Editing a minibinder against a DUF1684 protein

The target is a DUF1684 domain-containing protein from the Terrabacteria group.

Target sequence: MARTQESAVARWRRDKDRYFESSPDAPVEGPFAGLTYYPEDGAYAVEALLEPFDPPQTVWLTTSAGDAQPYRRYGRATFTLAGRTLQLTLFVPAHLASGEPERFFIPFRDATSGTETYGAGRYLEAGAATGGRVTLDFNYAYHPFCAYSARYRCPLPPAENHLGVPIRAGERLPDAPREG

Starting binder, a 64-residue minibinder: MEKEVELPDNYLLRIFYDEDNDLYYVNLFQVDDDGEKPLGYVVFKDPDDIDSESLKEVVKEVFR

Predicted complex (target, then binder):
């Protein structure tokens, strides 16, 4: 009956809160107080031109635990946001078979990291490229599980994915105390 | 190799095992009419180190 009253982002946020509150697999230990998000904003859903590297290189991303995990640097996505041209490198697991990937892993930092969002950065995932383009919808950006528990080993964004602008979309930290 | 496991309540696990480095890359999704939406992403070196018993059992079953 109410299947069209809620945006896809709002549905994702509701379902994610439910998972974090009730699942034994959720990363939060102790009482769950809810997740915090920026307001949904269609300006943060962008189309990027994907330029694959040929050949893609295996790189080792440092993790929050100090070790490293292997990924394949698949290609560079170029997009425009708020009048700025930006780039992010898209990664896939190191053993991904040949052919076009069905999804990409995009760890990133931006100007909100460490103040408005988790200091080590956030993750974004994207689906398969179509016509050489990939949709990057930052309204789905999320905190790594290591933001909630140090028991998790989380790859850190490489320097090439440190954006110099704020990406005010997706998951965020609760607001800081009010200025006095 | 990558395995896909459907879970109750429309959750989906995508698990990729890197045999050379002995690592399990685990993506958790919620599936709805708009597709797969990310809930979490974790990497484990040893299935026995997985704190969640339900996730541990799934990983062990898929790669038995």
């Amino acid at each position: 009956m109410a299947r069209t009253q809620e945006s896809a982002v709002a549905r994702w946020r509701r379902d994610k809160d439910r998972y974090f509150e009730s699942s034994p697999d959720a990363p939060v230990e102790g009482p769950f107080a809810g997740l915090t998000y920026y307001p949904e904003d269609g300006a943060y859903a962008v189309e990027a031109l994907l330029e694959p590297f040929d050949p893609p290189q295996t790189v080792w991303l440092t993790t929050s635990a100090g070790d490293a995990q292997p990924y394949r640097r698949y290609g560079r996505a170029t997009f425009t946001l708020a009048g700025r041209t930006l780039q992010l490198t898209l990664f896939v697991p190191a053993h991904l078979a040949s052919g076009e990937p069905e999804r990409f892993f995009i760890p990133f930092r931006d100007a909100t990291s460490g103040t408005e969002t988790y200091g080590a950065g956030r993750y974004l995932e994207a689906g398969a490229a179509t016509g050489g383009r990939v949709t990057l919808d930052f309204n789905y950006a999320y905190h790594p599980f290591c933001a909630y528990s140090a028991r998790y080993r989380c790859p850190l964004p490489p320097a090439e994915n440190h954006l110099g602008v704020p990406i005010r979309a997706g998951e965020r930290l609760p607001d800081a105390p009010r200025e006095g | 190799m990558e395995k896909e496991v459907e879970l109750p309540d429309n959750y989906l696990l995508r698990i990729f095992y890197d045999e050379d480095n002995d690592l399990y890359y685990v993506n958790l999704f919620q599936v709805d009419d708009d597709g797969e939406k990310p809930l979490g992403y974790v990497v484990f070196k040893d299935p026995d180190d997985i704190d969640s018993e339900s996730l541990k059992e799934v990983v062990k079953e898929v790669f038995r």

Every structure and binding outcome here is computed, and none comes from experiment.

We begin with S54H, in the binder's helix. Ser54 has no contacts we can assign, because the starting design has no reliable placement on the target. With this edit, predicted binding goes up. His54 rests against the target's Pro24 and Asp25 and hydrogen-bonds to Asp25, probably offering a polar anchor with more reach than serine. This mutant becomes the template, the best design so far and the basis for further edits.

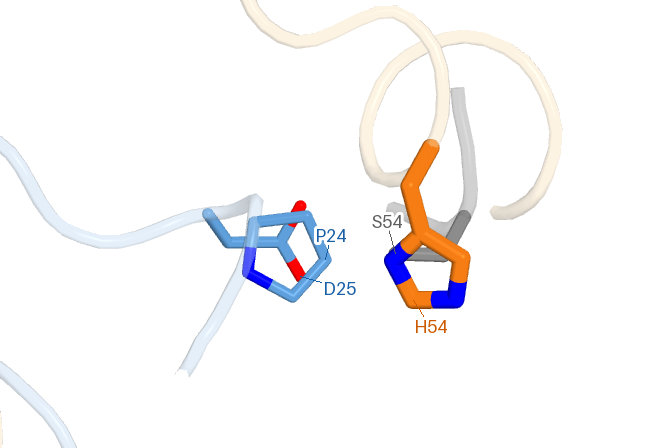
S54H beside target Pro24 and Asp25, with the old side chain gray, the new one orange and target residues blue. Throughout, dashed lines are the polar contacts of just the one model drawn; some don't hold up in repeat predictions, and the text doesn't count them.

V42D changes a valine in the binder's fourth strand that lies against the target's Phe145 and Tyr152. The mutant's predicted affinity is lower than the template's. Its placement becomes uncertain, plausibly because a charge is costly to bury against aromatic rings.

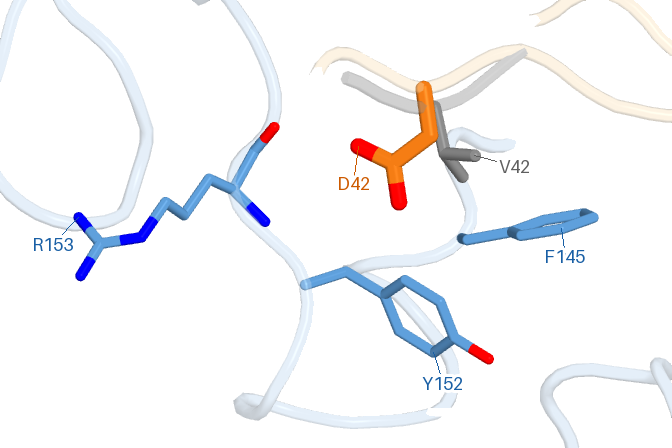
V42D with target Phe145, Tyr152 and Arg153.

K37L and F44L come together on that strand. Lys37 leans on the target's Trp12, near the like-charged Arg11, while Phe44 grazes target Tyr152. The model says the pair weakens the interface. No dependable pose remains, and we cannot tell which edit is responsible.

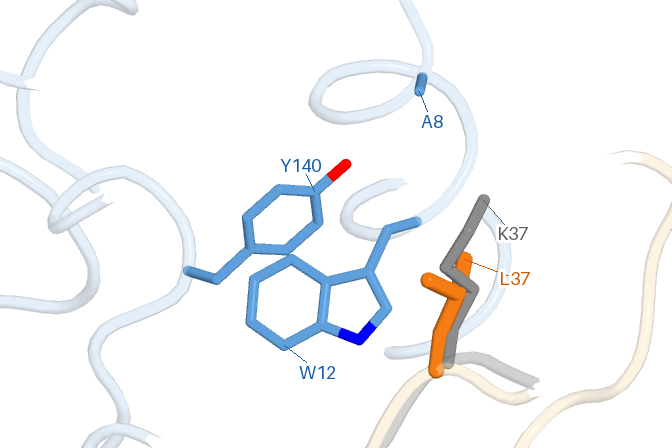
K37L with target Ala8, Trp12 and Tyr140.

K37D replaces the same lysine, alongside L23I in the third strand, where Leu23 touches target Pro70. Predicted affinity is diminished, and the pose is again unsettled. Neither mutant that removes the repulsion with Arg11 helps, so lysine's long chain against Trp12 may matter, though each carries a second edit.

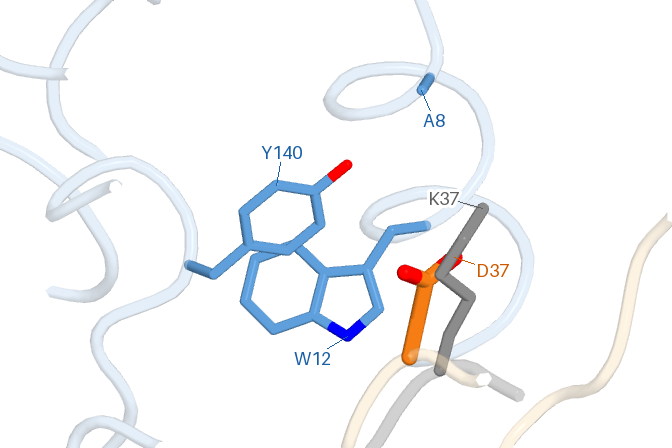
K37D with target Ala8, Trp12 and Tyr140.

L39F enlarges a fourth-strand leucine that contacts the target's Lys16 and Tyr19. Predicted binding stays about where it was. Phe39 keeps both partners and reaches target Trp12 as well, so the site appears to accept bulk without rewarding it. We keep the template.

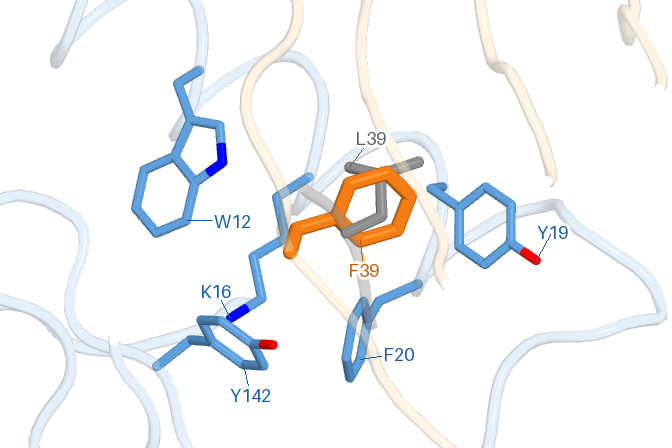
L39F with target Trp12, Lys16, Tyr19, Phe20 and Tyr142.

Next come D34N and V42T. The binder's Asp34, in a loop, forms a salt bridge with target Arg11, and Val42 meets target Phe145 and Tyr152. Modelled affinity falls below the template's, and the binder has no clear placement. Either edit could be responsible, but a cost from threonine would agree with V42D: both put polar atoms against the aromatic patch.

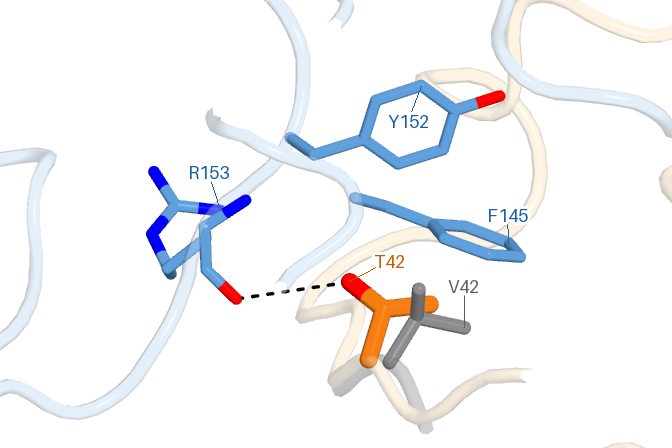
V42T with target Phe145, Tyr152 and Arg153.

Y25H and Q30H both lie in the third strand. Tyr25 hydrogen-bonds to the backbone of target Pro70 and touches Pro93 and His95, while Gln30 rests on target Asp15. The model says the pair greatly strengthens the interface. His25 only brushes target Tyr71, whereas His30 adds a hydrogen bond to Asp15, and the binder's Tyr11 gains one to that residue's backbone. Better pairing around Asp15 is a plausible reason, but the edits are not tested apart. Both enter the template.

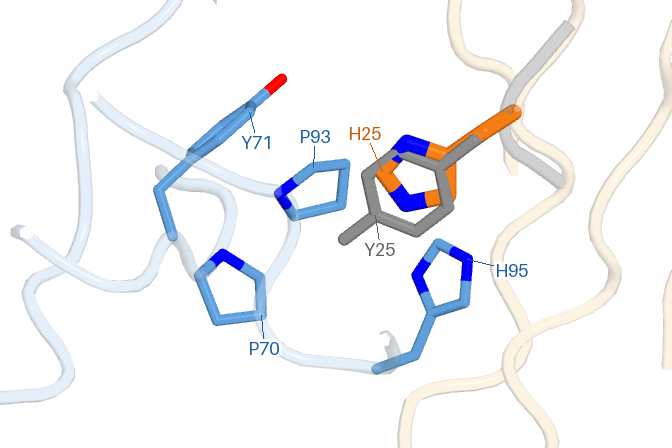
Y25H with target Pro70, Tyr71, Pro93 and His95.

P38G removes a fourth-strand proline that touches target Glu125 and hydrogen-bonds through its backbone to target Trp12. Predicted affinity is sharply diminished. Gly38 loses that bond and only skims its target neighbors. Proline's ring probably supplies both packing and stiffness, and glycine offers neither.

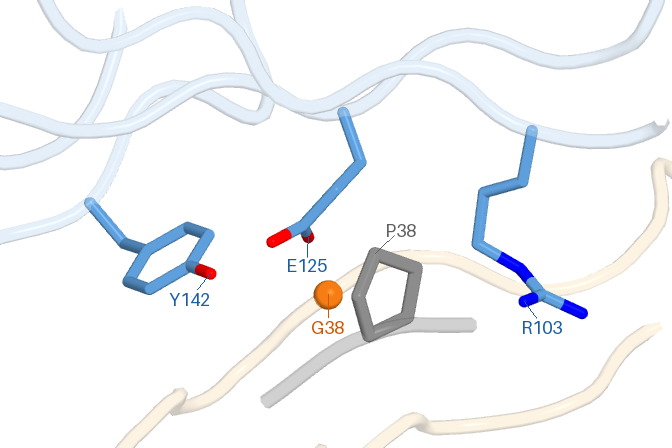
P38G with target Arg103, Glu125 and Tyr142.

F16Y adds a hydroxyl to a second-strand phenylalanine lying against target His95. Predicted binding holds roughly steady. Tyr16 makes the same contact, suggesting that the hydroxyl adds little to the ring. The template is unchanged.

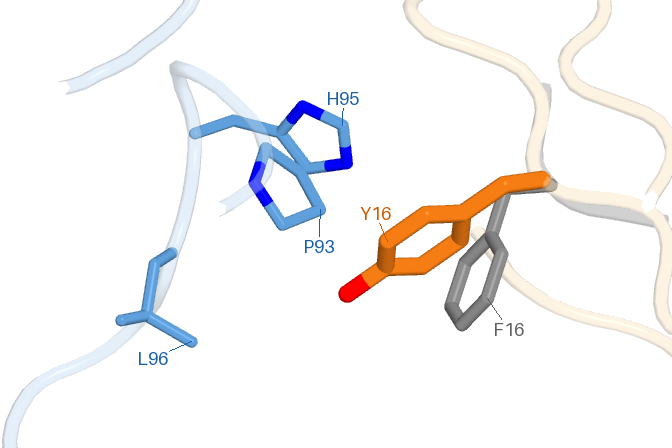
F16Y with target Pro93, His95 and Leu96.

H54F replaces the helix histidine that touches target Pro24 and hydrogen-bonds to Asp25. The mutant's computed affinity is far lower than the template's. Phe54 still meets Pro24 but cannot bond to Asp25, and the binder's Ser52 and Leu55 lose their hydrogen bonds to that aspartate too. A ring alone seems insufficient where a polar network is at stake.

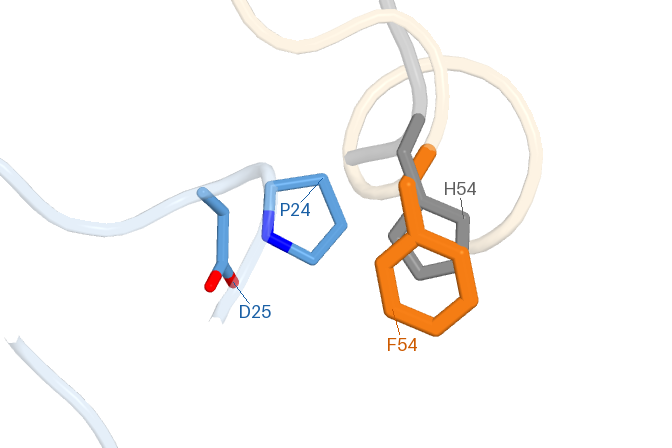
H54F with target Pro24 and Asp25.

H25D is paired with V43R. His25 lightly contacts target Tyr71, and Val43, in the fourth strand, sits against target Gln69. The model says the interface weakens. Arg43 keeps Gln69, reaches Tyr71 and hydrogen-bonds to the backbone of target Pro70, while Asp25 of the binder hardly meets the target. These contacts do not explain the decline, and neither edit can be singled out.

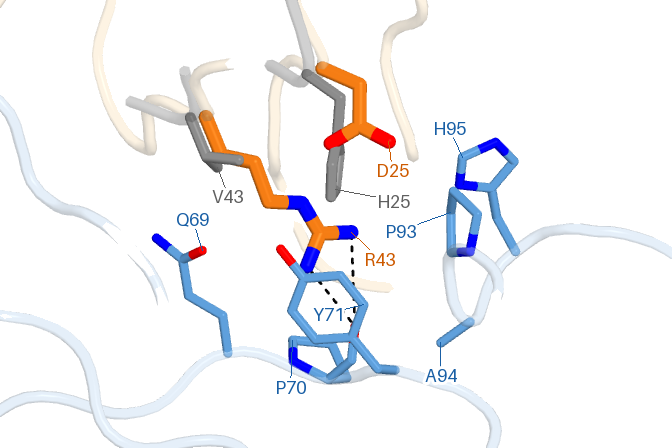
V43R and H25D with target Gln69, Pro70, Tyr71, Pro93, Ala94 and His95.

D18R and K45R introduce two arginines. Asp18, in the second strand, just reaches target His95, and the loop residue Lys45 forms a salt bridge with target Asp67. Predicted affinity is greatly diminished, with no trustworthy pose. K45R preserves charge while D18R reverses it, making position 18 the likelier suspect, though this mutant cannot separate them.

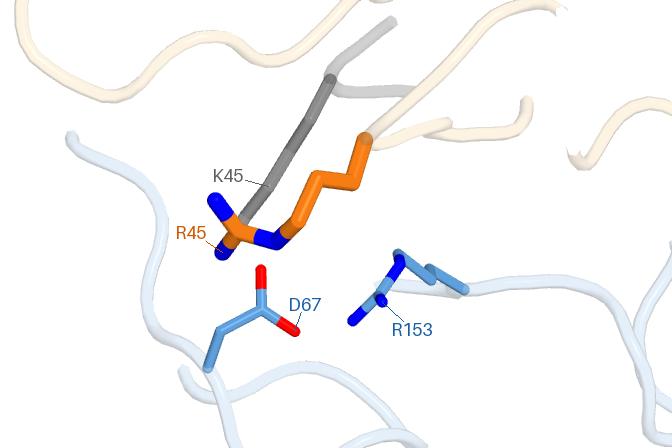
K45R with target Asp67 and Arg153.

D18A alters that aspartate alone, removing the carboxylate near target His95. Predicted binding drops steeply. Ala18 has no consistent contact with the target. Losing so faint a contact hardly explains the result; the charge, or a role within the binder's fold, may be what counts.

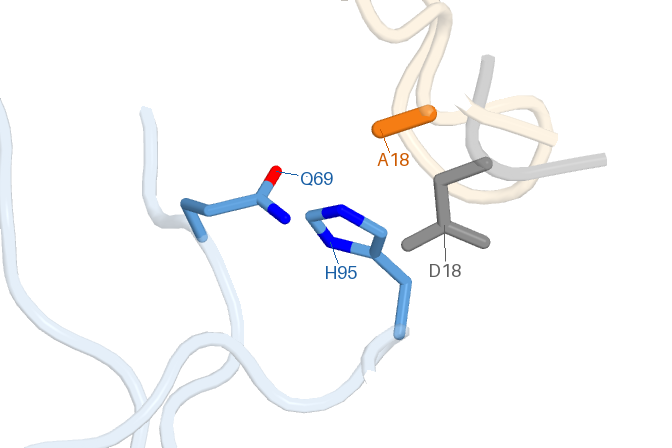
D18A with target Gln69 and His95.

Y11L changes a second-strand tyrosine that touches the target's Asp15 and Tyr19 and hydrogen-bonds to the backbone of both. Modelled affinity is about the same as the template's. Leu11 retains only the Tyr19 contact, while the binder's Asp18 gains a hydrogen bond to target His95. The tyrosine's bonds appear dispensable or offset elsewhere, and we keep the template.

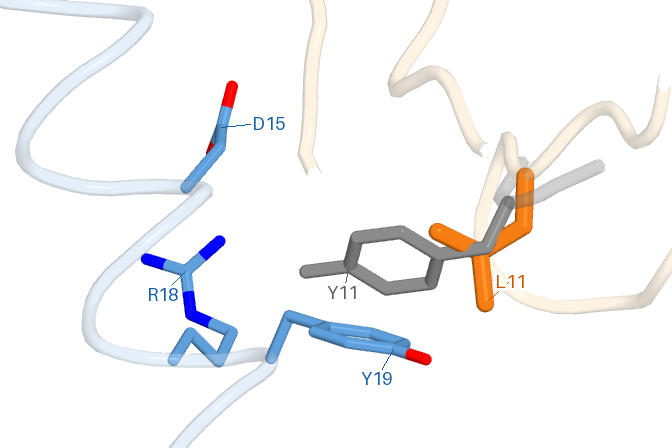
Y11L with target Asp15, Arg18 and Tyr19.

Y11E and L39E put acids at that tyrosine and at the leucine touching target Trp12, Lys16 and Tyr19. The model leaves the interface about as strong as before. Both glutamates still lie against Tyr19, perhaps with their charged tips in solvent. These positions look permissive, but neither edit is kept.

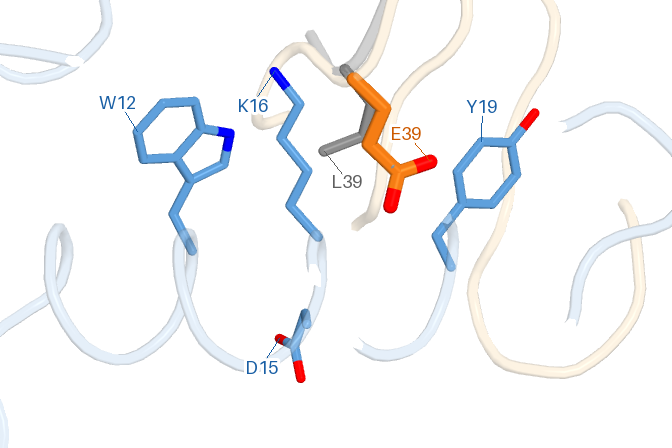
L39E with target Trp12, Asp15, Lys16 and Tyr19.

D51P replaces a loop aspartate that touches target Arg151 and forms a salt bridge with it. Predicted affinity is improved over the template. Pro51 gives up the bridge but packs against both Arg151 and Tyr152, and the binder's Asp20 gains a hydrogen bond to target His95. Added packing and a stiffer loop may outweigh the lost charge pair. This mutant becomes the template.

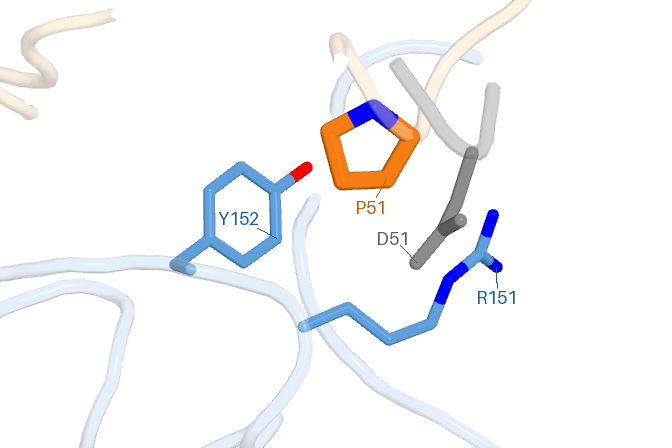
D51P with target Arg151 and Tyr152.

S52N alters the adjacent loop serine, which hydrogen-bonds to target Asp25 and the backbone of Pro24. Predicted binding goes down a long way. Asn52 bonds to the backbone of target Pro24 and Ala26 but merely touches Asp25, and the binder's Asp20 loses hold of target His95. As with H54F, a lost hydrogen bond to Asp25 is a likely cause.

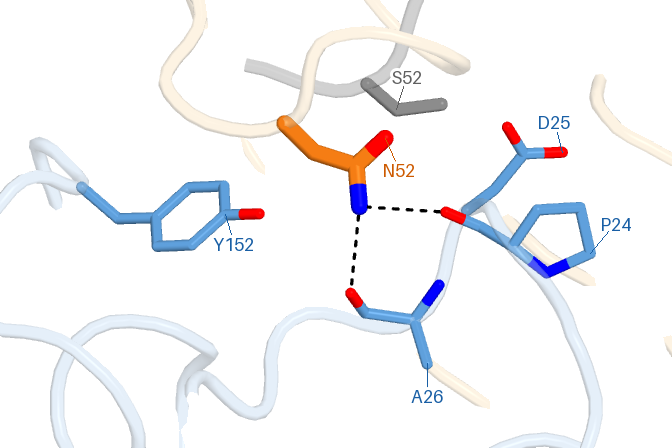
S52N with target Pro24, Asp25, Ala26 and Tyr152.

We return to P38G in the current template, where Pro38 touches target Tyr142 and keeps its backbone bond to Trp12. The mutant's predicted affinity is lower. Gly38 retains the bond but loses Tyr142, and the binder's Asn27 no longer bonds to target Glu125. Since glycine costs something even with the Trp12 bond intact, the proline ring itself probably matters.

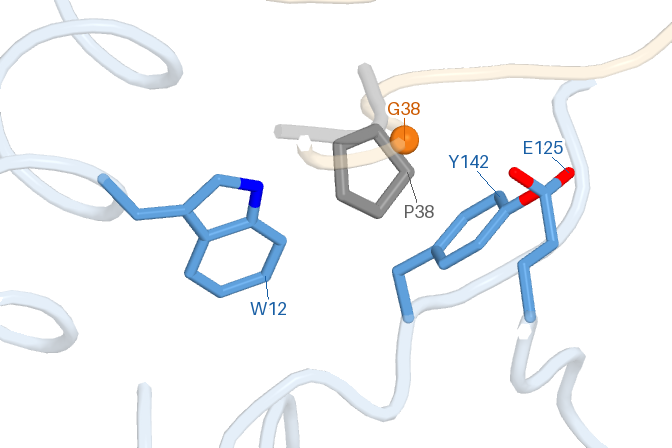
P38G with target Trp12, Glu125 and Tyr142.

The best design overall carries S54H, Y25H, Q30H and D51P. It has a confidently modelled interface and is predicted to bind far better than the start.

Final sequence: MEKEVELPDNYLLRIFYDEDNDLYHVNLFHVDDDGEKPLGYVVFKDPDDIPSEHLKEVVKEVFR

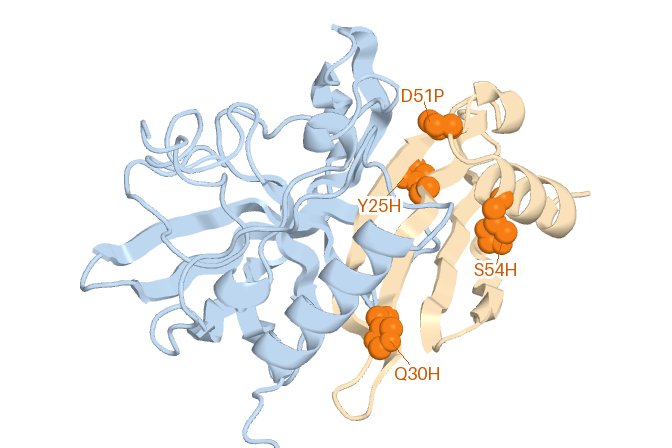
The whole final complex, with the target pale blue, the binder pale orange and side chains that differ from the start as orange spheres.

The predictions favor a binder that hydrogen-bonds to the target's Asp25, using a small serine at position 52 and a histidine at 54. They favor nonpolar packing on the target's Phe145, Tyr152 and Arg151, shared between Val42 and Pro51, and a rigid Pro38 beside target Trp12 and Tyr142. Histidines at 25 and 30 are favored as a pair, with His30 bonding to target Asp15. Asp18 near target His95 is worth keeping despite its modest contact, and so, on weaker evidence, is Lys37.

Binder positions 11 and 39 accept varied side chains, and 16 takes either phenylalanine or tyrosine. The predictions argue against a charge at 42, glycine at 38, removing the acid at 18, and any replacement at 52 or 54 that gives up a hydrogen bond to the target's Asp25.